A binder for this DUF6869 domain-containing protein faces a mixed chemical problem. The site combines helices and loops, with aromatic and aliphatic side chains lying among charges and backbone polar groups. Covering the nonpolar surface is favorable, but any polar group stripped of water needs a new partner.

Target sequence: MSASDPKRTWVKAMPDQQPPMAEIAGAYVAALRSGTNYSHARFDPIDCWLDDRWDDLWLLIQSVSDLPEEIDSLTLATVAAGPLESLLSKAPASYADQVLAAARRSPRLAKMLTGVWPSSIAPETWIRVVEFCRKVPHPIDGTYQY

Starting antibody Fv: VH: QVQLQQSGADLVRPGASVKLSCTASGFDIRISMIHWVKQRPEQGLEWIGRINLLKSDIKYAPKFQDKATLTADTSSNTAYLQLSSLTSEDTAVYYCGRGQSIDSWGQGTTLTVSS VL: DIVMTQSQKLMSTSVGDRVSITCKASQIIEIYLAWYQQKPGQSPKPLIYLIPLQHTGVPDRFTGSGSGTDFTLTINNVQSDDLADYFCLQHHGGTITFGAGTKLELK

Modelled complex:
Amino acid sequence: MSASDPKRTWVKAMPDQQPPMAEIAGAYVAALRSGTNYSHARFDPIDCWLDDRWDDLWLLIQSVSDLPEEIDSLTLATVAAGPLESLLSKAPASYADQVLAAARRSPRLAKMLTGVWPSSIAPETWIRVVEFCRKVPHPIDGTYQY
Amino acid sequence: QVQLQQSGADLVRPGASVKLSCTASGFDIRISMIHWVKQRPEQGLEWIGRINLLKSDIKYAPKFQDKATLTADTSSNTAYLQLSSLTSEDTAVYYCGRGQSIDSWGQGTTLTVSS
Amino acid sequence: DIVMTQSQKLMSTSVGDRVSITCKASQIIEIYLAWYQQKPGQSPKPLIYLIPLQHTGVPDRFTGSGSGTDFTLTINNVQSDDLADYFCLQHHGGTITFGAGTKLELK
Repeated sequence: MSASDPKRTWVKAMPDQQPPMAEIAGAYVAALRSGTNYSHARFDPIDCWLDDRWDDLWLLIQSVSDLPEEIDSLTLATVAAGPLESLLSKAPASYADQVLAAARRSPRLAKMLTGVWPSSIAPETWIRVVEFCRKVPHPIDGTYQY
Repeated sequence: QVQLQQSGADLVRPGASVKLSCTASGFDIRISMIHWVKQRPEQGLEWIGRINLLKSDIKYAPKFQDKATLTADTSSNTAYLQLSSLTSEDTAVYYCGRGQSIDSWGQGTTLTVSS
Repeated sequence: DIVMTQSQKLMSTSVGDRVSITCKASQIIEIYLAWYQQKPGQSPKPLIYLIPLQHTGVPDRFTGSGSGTDFTLTINNVQSDDLADYFCLQHHGGTITFGAGTKLELK
């Protein structure tokens, strides 16, 4: 009987896959800094809220918060007024609990939260956000003065 | 420290246009809303509109839709209110303000429209 | 448009009094109500936002209350420095309208 080919390794072309969310978050931040819209073949933050993919949107926001590099206030404000505000306005209310809990443990996420606008956020959620934000020691410049 | 410094008083003729300025310090105008407000003794305070650069969104009160144009120059951190086809009804003090419910106000610009 | 009505145009008071200034919205504006103080020749000064929350530096004797369509600014222990115009502002739905104001003066 024929023996197996001893060189059984073969490299299949990698299918087009979503990269790890940390890598997506880094690319997203880089796009925002350059003044361009972020787009990736497998992941787009706008698609997350259009398709109700709230877990992915929340993971992106957390991954931005966890990036090792410095993030300027304008970039944080853009994430706050886009993805984070969309999550707080359109996702199930339990996401607000998760956002506030995470912001207590993350100074960058707490700072980012100060850039969210009331938009269509439910009033009871909005007052909880404001009460948290007025206690943030280093808000995005000019958003809250406690 | 948040401040809004407005351009000085202006005297213009009916039919002209004018461009009023509002220069921000202590924050980037791209991360906050800038509102414009008209004040006359008889009419009180009237909201003209707001510009939101971060969301690429400008909104006008219906009364000012055809009168006012809101613009901004991010390089000078300055917002502008242009008023066209001026009449005596446009004589007023004009304020700029920032934030969701206007937590900081400029000092005001007096505009006088006189023949 | 949402109309904000301050039914009292002028209120007379004495130092030490408690004064209540009211503001009524033509429709429900939820929590999006703020109060301002303005003295002649000056820009408005923010006092209260989102109904009861005090702006930084505002004395505790200024309090806001109300819900839905009926709102009140209360000034406890009125001081001579509190004599000014007071007006409400609504920002529900991203548009702003103002009350016509209430002037507070000494008896």

All structures and binding changes here come from computation, not measurement. Numbering runs sequentially along each chain, without an antibody scheme. Binder residues are marked VH or VL, and unmarked residues belong to the target. Each candidate is made from, and compared with, the template, the best design so far.

## Candidate 1

Due to VH M33D, the predicted interaction is severely undermined. The methionine lies against the target's W117, whereas the variant has no reliable bound structure. A short, charged carboxylate is probably a poor neighbor for the indole ring.

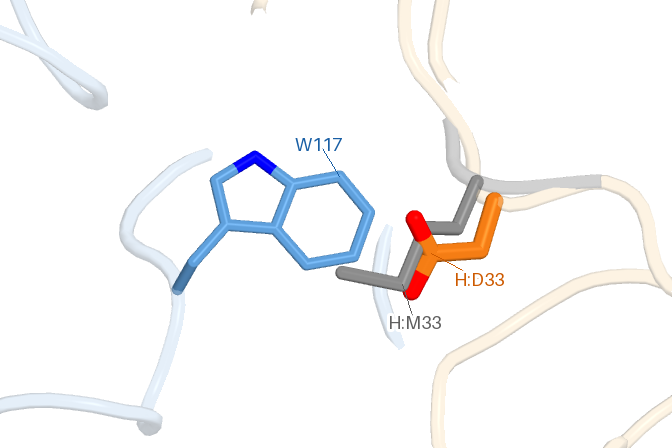
VH M33D beside W117, with the old side chain gray, the new one orange and the target blue. Each close-up shows one of several predicted models, with close polar atoms joined by dashes; the text goes by what most predictions agree on, which may be fewer bonds.

## Candidate 2

Predicted affinity after VH I31R + VH N52D + VH R98I + VL E30L is sharply reduced. In the template, VH I31 touches L74, A77 and I140, VH N52 meets W117, VH R98 hydrogen-bonds to the G142 backbone, and VL E30 rests on P123. The variant cannot be placed with confidence. New charges on nonpolar surface may be responsible, but no mutation is isolated.

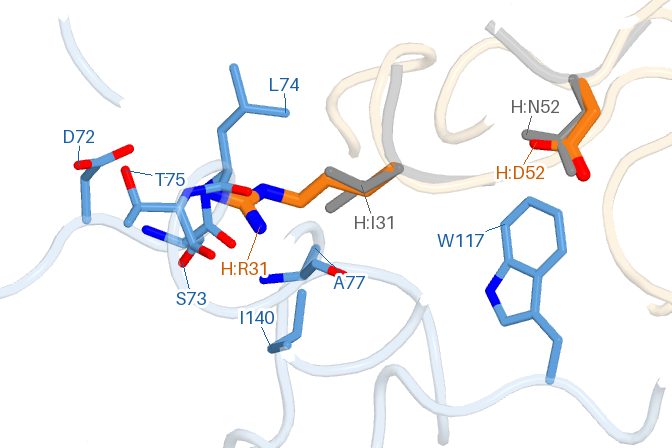
VH I31R + VH N52D laid onto the template's pose, near L74, A77, W117 and I140.

## Candidate 3

With VH M33A + VH Q100H + VL Q54R + VL H91S, the binder is predicted to perform much like the template, which stays. VH A33 still touches W117, suggesting that aspartate's problem is charge more than size. VH H100 adds W126 and Y144 to that position's contacts, while VL L50 loses I127. Gains and losses may cancel.

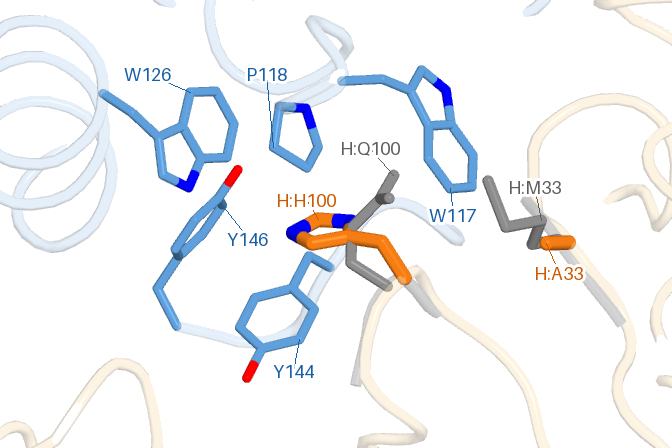
VH Q100H + VH M33A with W117, P118, W126 and Y144.

## Candidate 4

The VL Y32L variant is predicted to be a far weaker binder than the template. The tyrosine only grazes P118, I121, P123 and W126, yet leucine leaves no dependable pose. Such light contacts do not explain so large a loss.

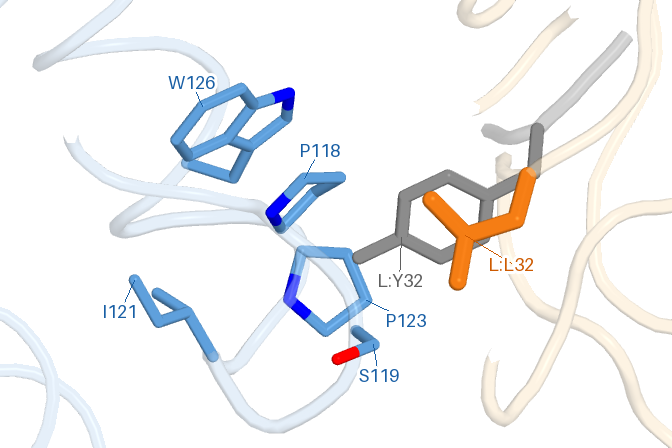
VL Y32L near P118, I121, P123 and W126.

## Candidate 5

Due to VL E30Q, the modelled interaction is reinforced, and this candidate becomes the template. Both side chains lie on P123, where a neutral amide is plausibly cheaper to bury than a carboxylate. Elsewhere, VH Q100 gains a backbone hydrogen bond with T143 and VH D103 reaches Y144, while VH N52 eases off W117.

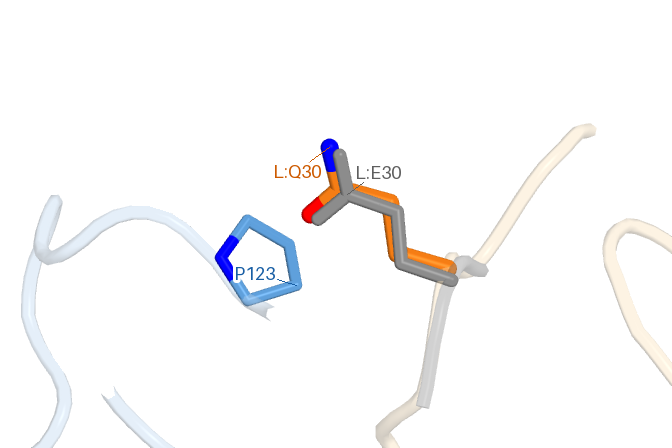
VL E30Q beside P123.

## Candidate 6

Computed affinity after VH S101F is reduced. The ring settles against Y144, which serine only brushes, but VH D103 and VL Y49 lose that tyrosine and the VH Q100 bond to T143 disappears. Despite gains at G142 and Y146, the added bulk seems to displace more useful interactions.

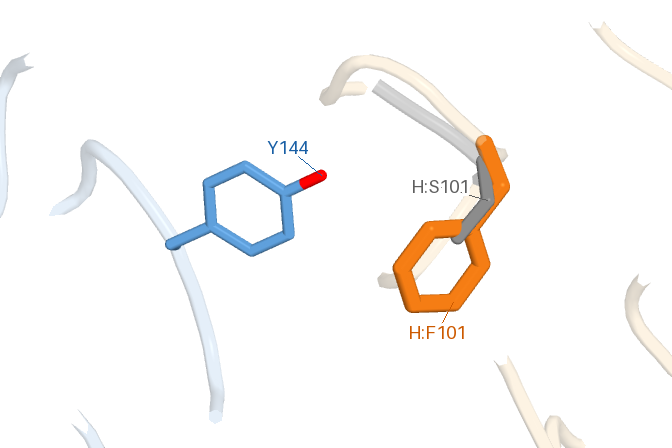
VH S101F beside Y144.

## Candidate 7

With VH Q100R, the binder is predicted to outperform the template and replaces it. Arginine keeps W117, P118 and Y144, adds W126 and Y146, and hydrogen-bonds to the backbone of T114 and V116. Its main chain pairs with Y146 instead of T143, and VH S101 also bonds to Y146, although bonds to G142 are lost. A long side chain with a donor tip appears suited to passing aromatic rings and reaching carbonyls.

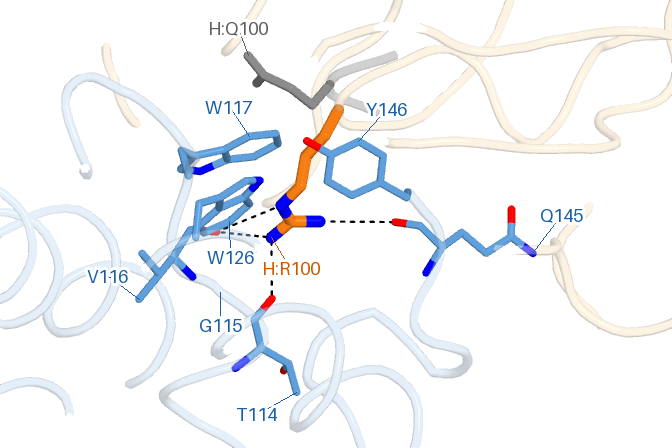
VH Q100R with T114, V116, W117, W126 and Y146.

## Candidate 8

The VH S32A + VH N52F + VH R100V + VL P52Y variant is a stronger predicted binder than the template, and all four mutations carry forward. VH F52 presses on W117, which asparagine scarcely reaches, and VL Y52 adds a hydrogen bond to E131. VH A32 gives up serine's bond to D141. VH V100 loses arginine's reach but keeps W117, P118 and Y146.

The target's tail also finds new partners: bonds to the Y146 backbone give way to bonds between Q145 and the main chain of VH I31, VH M33 and VH V100. Both ring packing and tail anchoring may help, but no single mutation can take the credit.

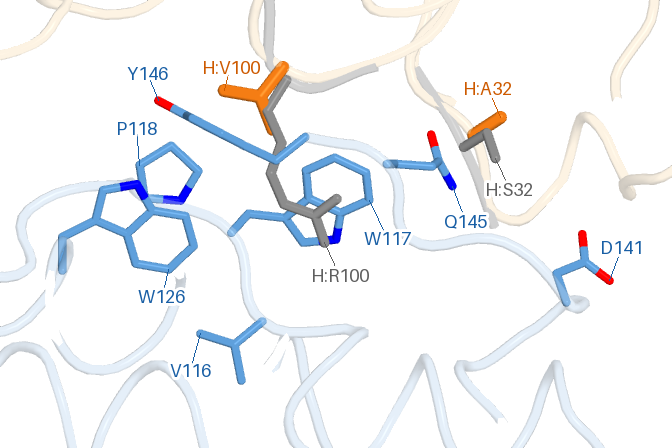
VH R100V + VH S32A with W117, P118, D141, Q145 and Y146.

## Candidate 9

Due to VH I31M + VH F52L + VH L54G + VL L53F, the computed interaction is badly undermined. All four positions supply packing in the template: VH I31 around L74, VH F52 on W117, VH L54 on A77, and VL L53 on E131 and R134. No trustworthy pose emerges. Since no charge changes, shape probably matters here.

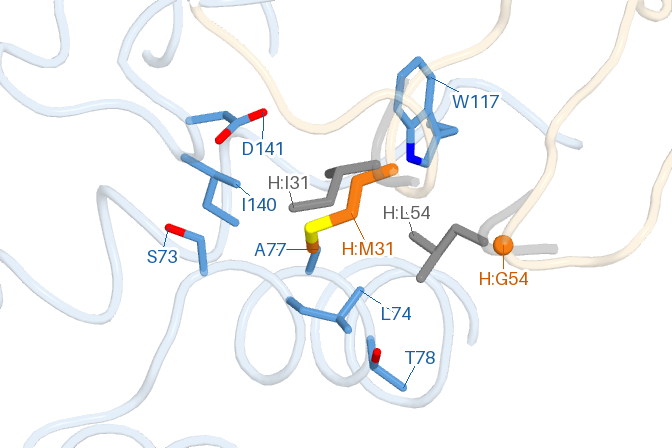
VH I31M + VH L54G laid onto the template's pose, near S73, L74, A77 and D141.

## Candidate 10

Expected affinity after VL Y32F is reduced. The ring still skims P118 and W126, but no longer I121, P123 or Y146. VL H91 loses its hydrogen bond to Y146, and VH I31 and VH M33 lose theirs to Q145. The hydroxyl may help organize the tail indirectly, and leucine's larger loss on an earlier template suggests that the ring matters too.

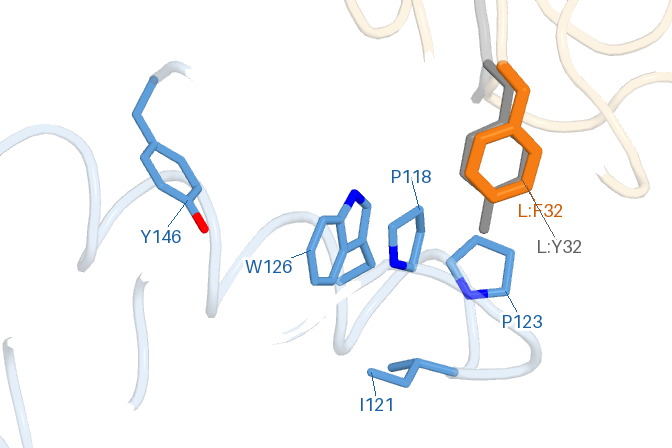
VL Y32F near P118, W126 and Y146.

## Candidate 11

With VH F27Y + VH F52L + VH K55R + VL Y32F, the binder is predicted to fall far below the template, and its placement is uncertain. The set repeats the unfavorable hydroxyl removal and takes a ring away from W117. It also replaces VH K55, which forms a salt bridge with E85 and a hydrogen bond to S119. Arginine keeps the charge with a different geometry, but its share of the loss is unknown.

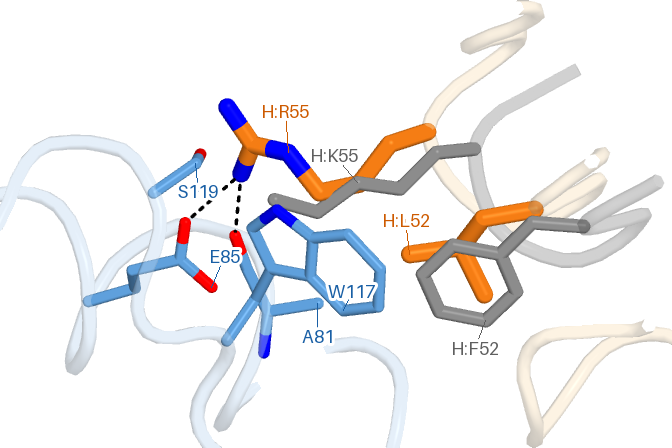
VH K55R + VH F52L with A81, E85, W117 and S119.

## Candidate 12

The VH D28F variant is modelled as a weaker binder than the template. Aspartate's main chain hydrogen-bonds to D141, whereas phenylalanine makes no lasting contact, and other binder contacts with T143 and Q145 also go. Because the lost bond comes from the backbone, the side chain probably acts through loop conformation.

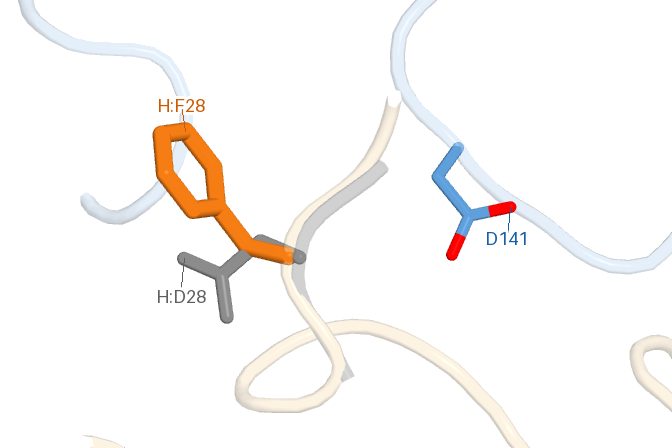
VH D28F beside D141.

## Candidate 13

Due to VH L54G + VH R98T + VL Y32W + VL H91S, the predicted interaction is greatly undermined. Tryptophan does lie against P118 and W126, but VH G54 loses A77, VH T98 loses the bond to the Y144 backbone, and VL S91 releases Y146. The binder shifts position. VL H91S also appears in the neutral candidate 3, but there the histidine has no steady contact to lose, so its cost may depend on the template.

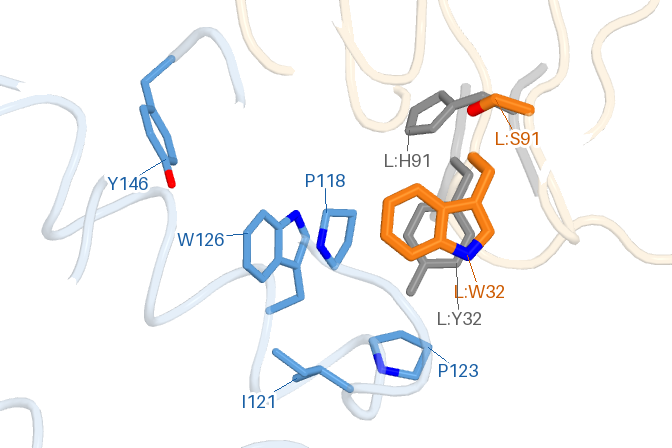
VL Y32W + VL H91S with P118, W126 and Y146.

## Candidate 14

Modelled affinity after VH D28E + VH L54T + VL L50F + VL Y52Q is much reduced, with no convincing complex. VL L50 normally fits against W126, V130 and Y146, where a ring may be too bulky, and threonine brings polarity toward A77. Hydrogen bonds to D141 and E131 are also at stake, so the causes cannot be separated.

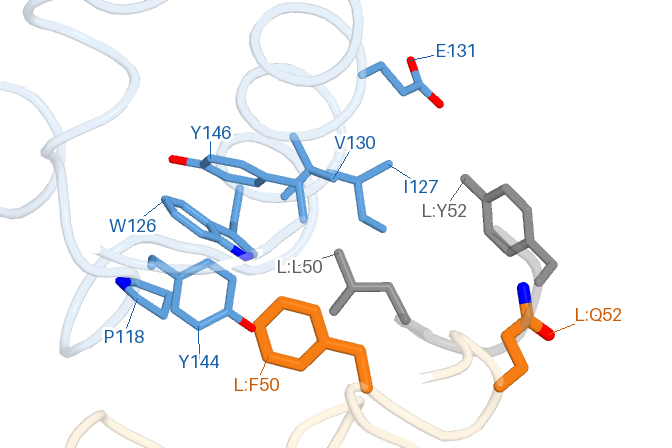
VL L50F + VL Y52Q with W126, V130, E131 and Y146.

## Candidate 15

With VL Y52N, the binder is expected to perform about like the template, which keeps its tyrosine. The hydrogen bond to E131 vanishes without replacement. That bond seems to add little, perhaps because water serves the glutamate equally well.

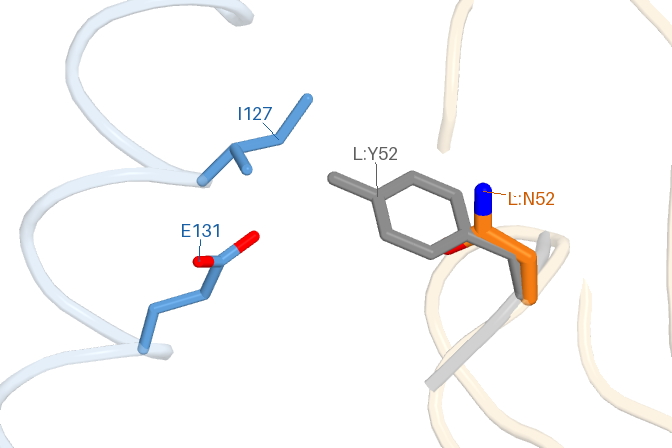
VL Y52N near I127 and E131.

## Candidate 16

The VL Q54R variant is essentially no different from the template in predicted binding and is not kept. Both residues bond to R134 through their main chain, which likely makes the side chain secondary.

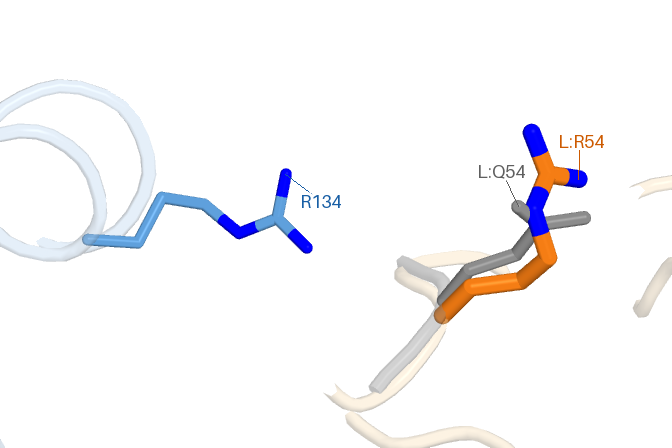
VL Q54R beside R134.

## Candidate 17

Due to VH V100N, the computed interaction is undermined. Asparagine keeps W117 and P118 but trades Y146 for Y144 and loses the backbone pairing with Q145. Bonds from VH D28 to D141 and from VH I31 to Q145 also break. Valine and arginine's long stem both offer nonpolar surface that a short amide lacks, which may explain their better fit.

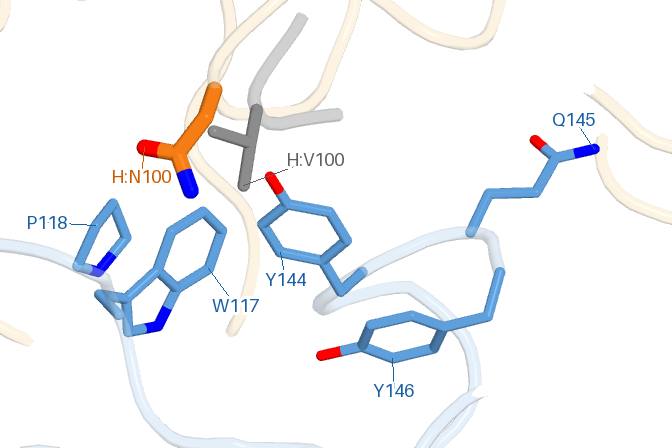
VH V100N with W117, P118, Y144, Q145 and Y146.

## What the target asks of a binder

The best design is candidate 8, predicted to bind far better than the start. It carries VH S32A + VH N52F + VH Q100V + VL E30Q + VL P52Y.

Final sequence: VH: QVQLQQSGADLVRPGASVKLSCTASGFDIRIAMIHWVKQRPEQGLEWIGRIFLLKSDIKYAPKFQDKATLTADTSSNTAYLQLSSLTSEDTAVYYCGRGVSIDSWGQGTTLTVSS VL: DIVMTQSQKLMSTSVGDRVSITCKASQIIQIYLAWYQQKPGQSPKPLIYLIYLQHTGVPDRFTGSGSGTDFTLTINNVQSDDLADYFCLQHHGGTITFGAGTKLELK

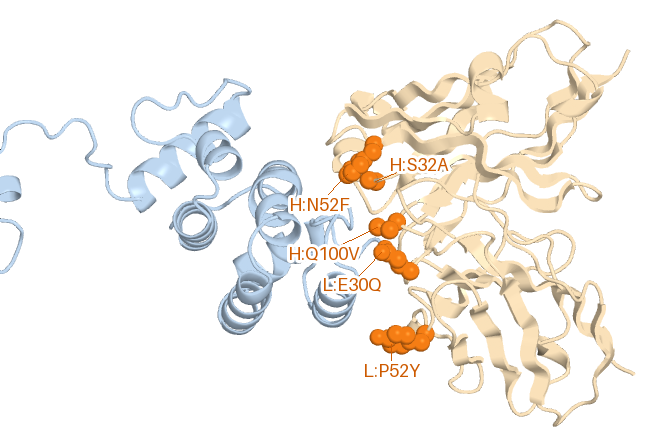
The final complex, with the target pale blue, the binder pale orange and side chains that differ from the start as orange spheres.

The predictions favor nonpolar cover for W117 and P118, supplied by VH M33, VH F52 and VH V100, with arginine also workable at VH 100. Around this center, aliphatic VH I31 and VH L54 meet the helix bearing A77, VL L50 meets W126 and V130, and neutral glutamine is preferred to glutamate at VL 30. VH K55 supplies a positive partner for E85.

They also favor a well-held target tail, from D141 to Y146. The backbones of VH 28, VH 31, VH 33 and VH 100 provide hydrogen bonds, joined by VH R98 and VL H91. Tyrosine is preferred at VL 32 despite its light contacts, whereas VL 52 and VL 54 tolerate the single mutations tried.

The predictions argue against a carboxylate at VH 33, a short amide at VH 100, phenylalanine at VH 28 or VH 101, and new packing gained at the expense of hydrogen bonds to the tail.